Side-chain requirements for a minibinder against a DUF2185 domain

A surface that mixes carboxylates with aromatic rings sets a binder two tasks: to cover the nonpolar groups, and to do so without stripping water from charges that find no new partner. The site considered here, on a DUF2185 domain-containing protein from Bacteroidales, poses this problem to a 73-residue minibinder.

Target sequence: MKLKEEQKNKSVLTTSYVLTNGSPVTFVLYDEDGDWQLFGEEDVTDDEDAYLVSVDEILEMEPALRKLPDLQPGQAATREKDSTRWFIVEEEK

Starting binder: MTRTYRFEVGEKVIILSITKDMSLAETAAAARFALIVLKLKKGKELTEQDIKNASPYKKEIEELIKEAKKVNQ

Modelled complex:
Amino acid sequence: MKLKEEQKNKSVLTTSYVLTNGSPVTFVLYDEDGDWQLFGEEDVTDDEDAYLVSVDEILEMEPALRKLPDLQPGQAATREKDSTRWFIVEEEK
Amino acid sequence: MTRTYRFEVGEKVIILSITKDMSLAETAAAARFALIVLKLKKGKELTEQDIKNASPYKKEIEELIKEAKKVNQ
């Protein structure tokens, strides 16, 4: 699944730094349940809550996500904040 | 199901699990570790902030820095 092809009103999980501070998204997890989790570079403390945002909102806020490759459930991808090239994280069996 | 991920710089390999029941903070730390590995594979230098942001993995990062220096020499 590519994030840009997901349902526009589907909620994805992110951090307050991404949602409210506009921090670049540098890591995406497409988890085993088919849910999306998006992270920037900021340290997240144990007492911080997850935030939900729609797919169409996060794609507008972070255009680099339109370049996200096709991910299978359980795959993740990372990029440097100044690049639109994503790298799929290698799985270990 | 638990998924494990392979992070490799030169001959050094670190295996991490990223699971659904990890906290937001734990998943975020693994995300920052993945970014550090990407930078090291490109031969980039890490900032002090990069290392601080991935503090649970400080030991692993130090080992990978040593390996990256061997590979990029």

All structures and binding effects described here are computed, not measured. Each mutant is made from, and compared with, the current lead, initially the starting binder. Substituted positions always belong to the binder.

The first mutant combines Y to G at position 5 with K to H at position 42. Y5 lies against target V89 and E91 and hydrogen-bonds to the backbone of G74, while K42 pairs with target E80 and touches F87. I would call the pair a heavy loser for predicted binding. No reliable complex emerges, perhaps because ring packing and a charge pair are sacrificed together.

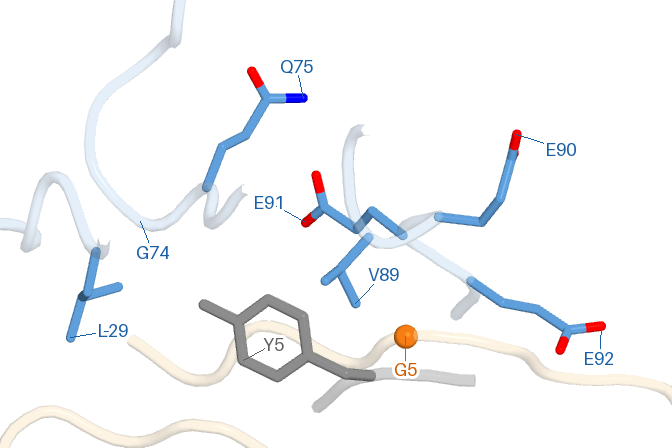
Y to G at position 5 near target G74, V89 and E91, with the old side chain gray, the new residue orange and target residues blue. Throughout, dashed lines are the polar contacts of just the one model drawn; the discussion ignores those that don't recur across predictions.

L to I at position 38 alters a residue of the first helix that rests on target T78, R79 and F87. Where this substitution is made, predicted affinity drops steeply, and the binder cannot be placed with confidence. Since the two residues are isomers, shape or helix preference probably matters more than hydrophobicity alone.

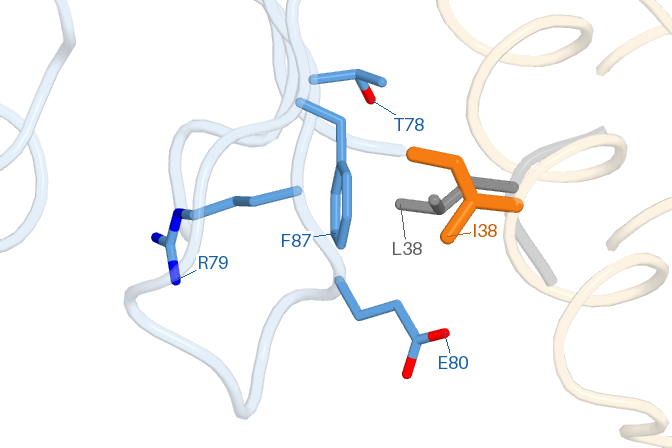
L to I at position 38, with target T78, R79 and F87.

F to D at position 7 replaces a first-strand ring that contacts target V89. If it is made, binding is likely to be far poorer. The binding mode becomes uncertain, plausibly because a carboxylate suits neither that valine nor the neighbouring target E90.

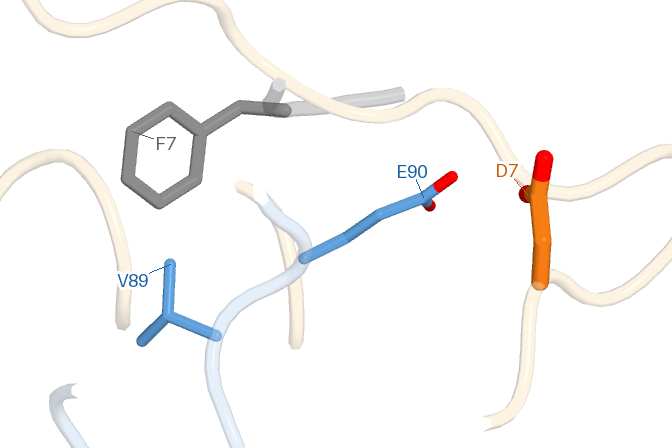
F to D at position 7, overlaid on the earlier design's pose beside target V89 and E90.

The next mutant carries R to A at position 3 and A to E at position 31. R3 forms salt bridges with target E32 and E91, and A31 sits against target F27 and F39. Should both be made, recognition is expected to deteriorate severely. No dependable arrangement is found; lost charge pairing, an acid pressed against aromatic rings, or both could be responsible.

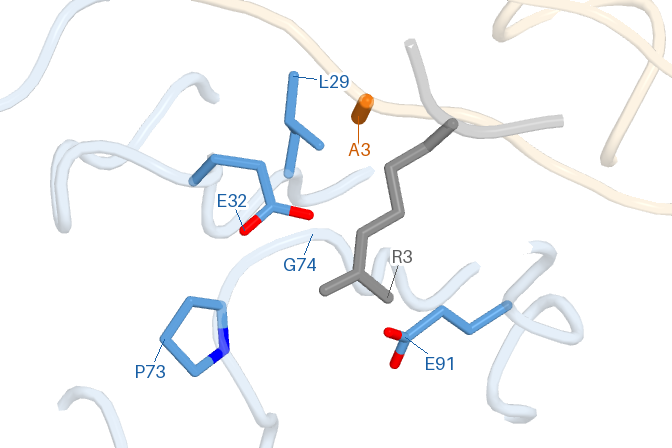
R to A at position 3, with target E32, P73, G74 and E91.

A to R at position 31 changes only the alanine facing target F27 and F39. With arginine introduced, computed affinity falls sharply, leaving no well-defined complex. Even on an acidic target, this spot appears unable to house a long cationic side chain.

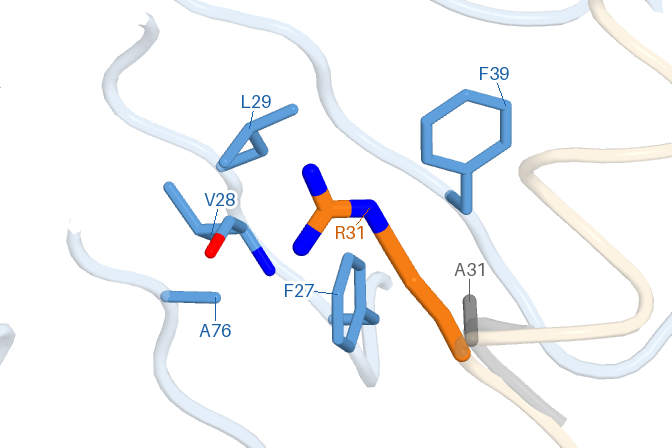
A to R at position 31, overlaid on the earlier design's pose near target F27 and F39.

I to R at position 15 is paired with R to N at position 32. I15 touches target E92, whereas R32 lies along target E41 to D43, pairing with D43 and hydrogen-bonding to the E42 backbone. I would call this pair a decisive winner for predicted binding, and it becomes the current lead. R15 gains a salt bridge to target E92, and N32 keeps the backbone bond. Binder K52 now pairs with target D43, and binder R6 with target E90. Better-distributed charge pairing is a reasonable explanation, although neither substitution can be credited alone.

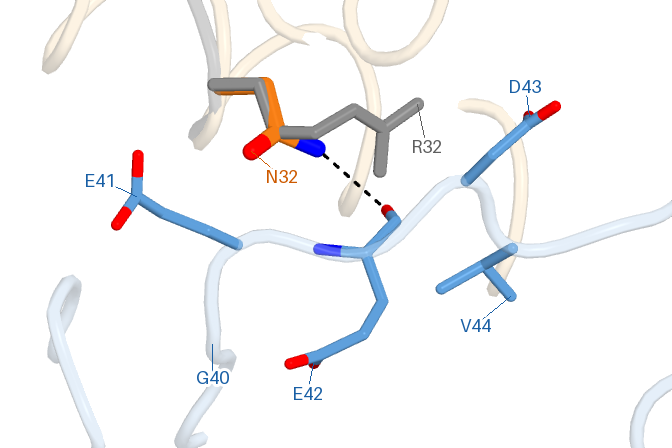
R to N at position 32, with target E41, E42 and D43.

T to L at position 27 and A to Y at position 28 alter neighbours that meet target F39, with A28 also touching target V44. Where both are made, modelled affinity declines greatly. The partners have no convincing fit, which suggests that added bulk holds the helix off the surface.

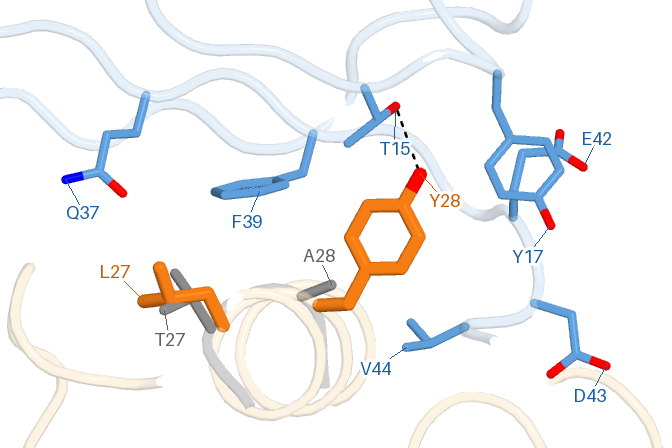
T to L at position 27 and A to Y at position 28, with target F39 and V44.

A to E at position 31 returns, now with N to Y at position 53. A31 faces target F27 and F39, while N53 contacts target E42 and bonds to the D43 backbone. If both are made, binding is likely to be much poorer. No credible complex results. The tyrosine may contribute, but every mutant with a long, charged residue at position 31 behaves this way.

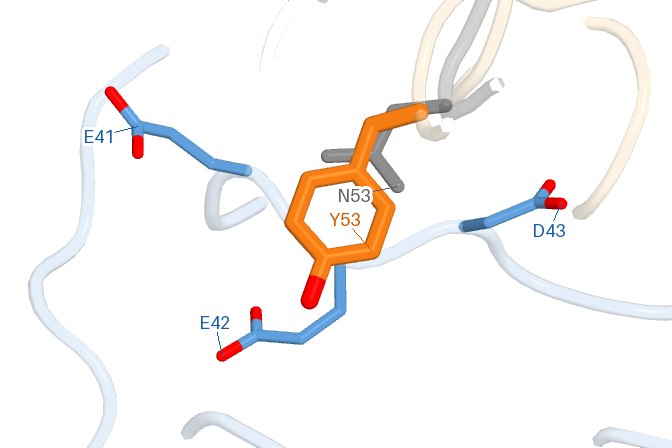
N to Y at position 53, with target E41, E42 and D43.

Another mutant joins T to Y at position 4 with K to E at position 39. T4 touches target E92 and pairs with its backbone, and K39 forms a salt bridge with target E41. Should these be made, recognition is predicted to worsen greatly. Y4 keeps the backbone bond but loses the packing, and E39 confronts target E41 with a like charge. Repulsion is a plausible cause, though not an isolated one.

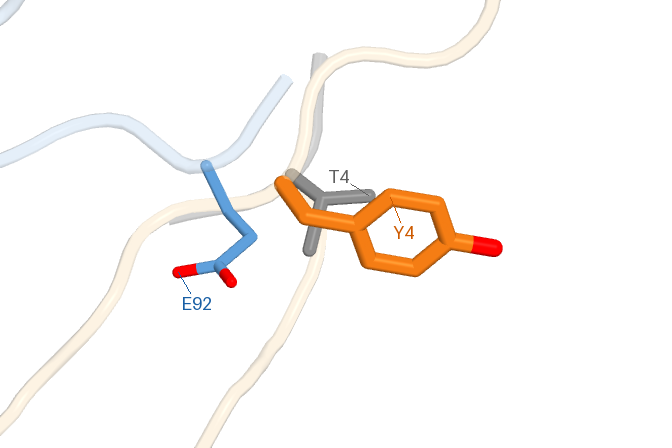
T to Y at position 4, with target E92.

R to K at position 15 accompanies L to Q at position 24. R15 pairs with target E92, and L24 nestles among target residues including F39, V44 and A50. With both introduced, predicted affinity falls. K15 preserves the salt bridge, and Q24 adds a bond to the target T14 backbone but loses contact with target E48 and D49. A polar amide may suit this largely nonpolar patch less well, although the lysine could share responsibility.

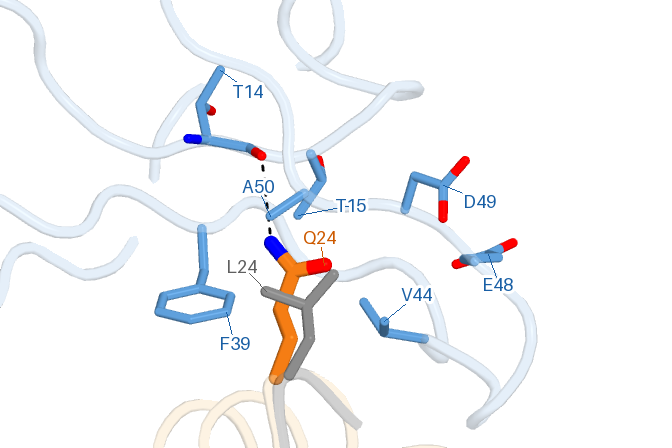
L to Q at position 24, with target T14, F39, V44 and A50.

R to N at position 6 is combined with A to W at position 28. R6 forms salt bridges with target E90 and E92, and A28 abuts target F39 and V44. I would call the combination a loser for predicted binding, by a wide margin. N6 gives up the salt bridges. W28 reaches along target G40 to V44, but binder A31 leaves target F39, so the new contacts may come at the expense of helix seating.

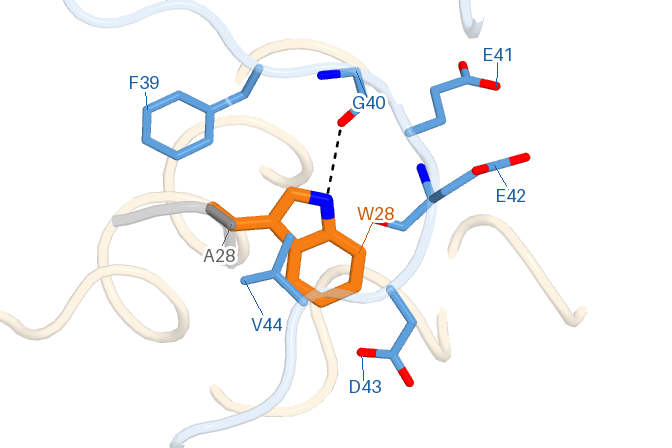
A to W at position 28, with target F39 through V44.

M to S at position 1 changes a terminal residue that only grazes target E32. Where it is made, predicted affinity climbs, and this mutant becomes the current lead. S1 is just as peripheral, while binder L24 exchanges contact with target E48 for packing and a backbone hydrogen bond at D47. The local contacts do not explain the gain.

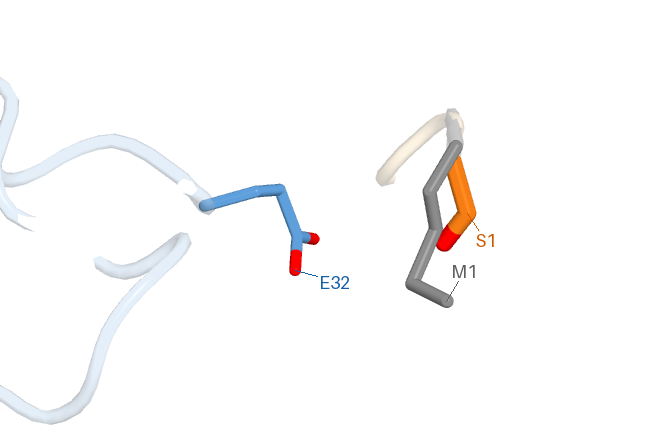
M to S at position 1, with target E32.

R to Y at position 6 replaces the arginine paired with target E90 and E92. If it is made, binding is likely to be poorer. Y6 retains packing and the backbone bond at target E90, so the missing salt bridges are the probable cost.

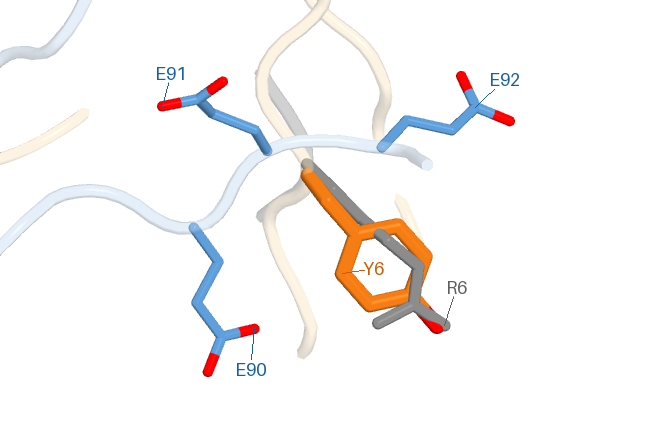
R to Y at position 6, with target E90, E91 and E92.

R to Y at position 6 is then combined with N to Y at position 32, replacing the same arginine and the asparagine bonded to the target E42 backbone. Should both be made, recognition is expected to deteriorate drastically, with no trustworthy bound structure. The loss exceeds that from Y6 alone, suggesting that a rigid ring at position 32 fits the acidic loop poorly.

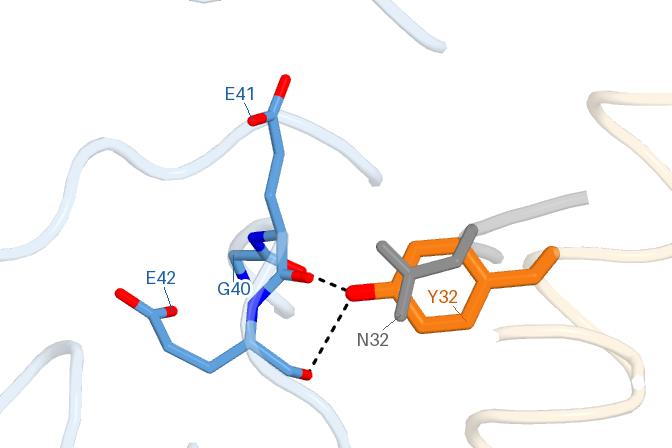
N to Y at position 32, with target G40, E41 and E42.

R to Y at position 6 also appears with A to N at position 28, the alanine against target F39 and V44. With these introduced, computed affinity falls far, and the binder's placement is unresolved. Comparison with Y6 alone implicates N28, which, like tyrosine and tryptophan there, may simply be too large.

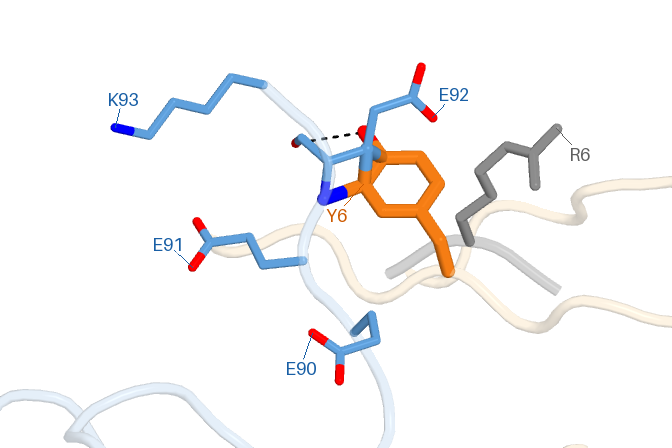
R to Y at position 6, with target E90 through K93.

A to F at position 30 comes with K to R at position 44. A30 has no consistent target contact, and K44 touches and pairs with target E80. I would call this mutant a winner for predicted binding, and it becomes the current lead. F30 reaches target F27, while R44 maintains the salt bridge. Added aromatic packing is an attractive explanation, but the substitutions are not tested separately.

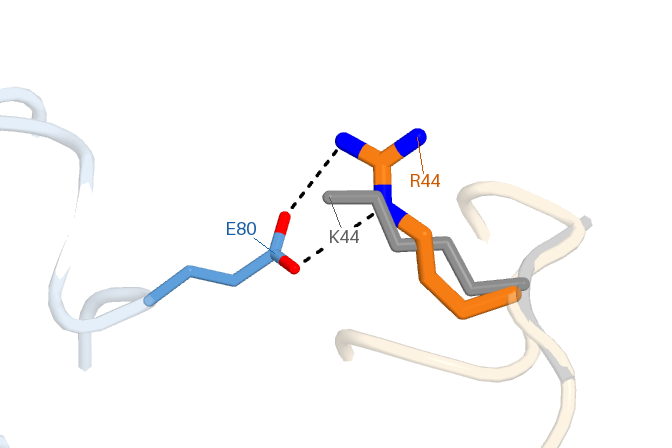
K to R at position 44, with target E80.

I to W at position 18 is made with K to L at position 52. I18 rests on target L29, and K52 pairs with target D43. Where both are made, predicted affinity is roughly preserved, and the current lead stands. W18 extends to target D31, whereas L52 scarcely reaches D43. The effects may cancel, or each may be small.

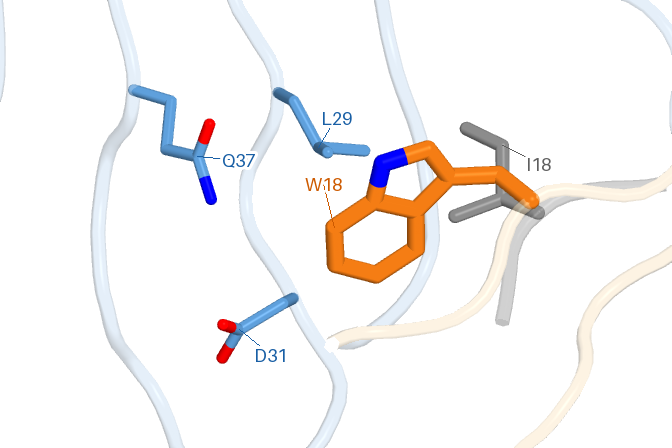
I to W at position 18, with target L29 and D31.

The best design overall therefore carries S1, R15, F30, N32 and R44. It is predicted to bind far better than the starting binder, through a confidently modelled interface.

Final binder: STRTYRFEVGEKVIRLSITKDMSLAETAAFANFALIVLKLKKGRELTEQDIKNASPYKKEIEELIKEAKKVNQ

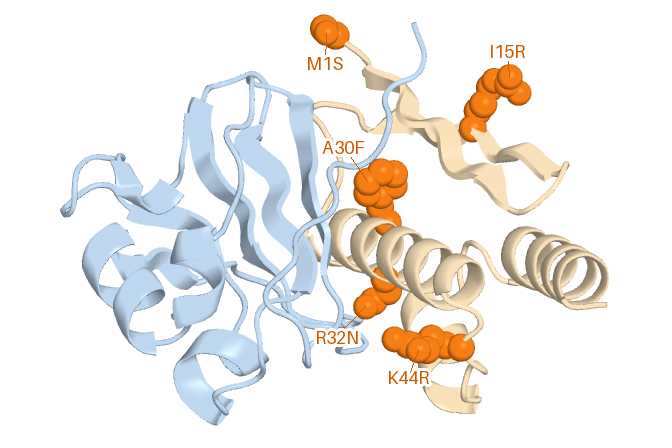
The final complex, with the target pale blue, the binder pale orange and side chains that differ from the start as orange spheres.

The predictions favor a binder whose helix fits closely over target F27 and F39, with alanine at positions 28 and 31. Larger nonpolar residues belong around them: leucine at 24, leucine rather than isoleucine at 38, and possibly phenylalanine at 30. Along the first strand, they favor keeping the backbone pairing at positions 4 and 6 and the rings of Y5 and F7 against target V89.

Around this core, the favored binder meets target acids with cations: R3 for target E32 and E91, R6 and R15 for target E90 and E92, K39 for target E41, and K42 and R44 for target E80. Binder N32 supplies a compact hydrogen bond to the acidic loop. Many of these preferences rest on paired substitutions, and those at positions 6, 7, 31 and 38 are the most direct. The predictions argue against bulk or charge at positions 28 and 31, tyrosine at 6 or 32, and acidic side chains beside the target's carboxylates.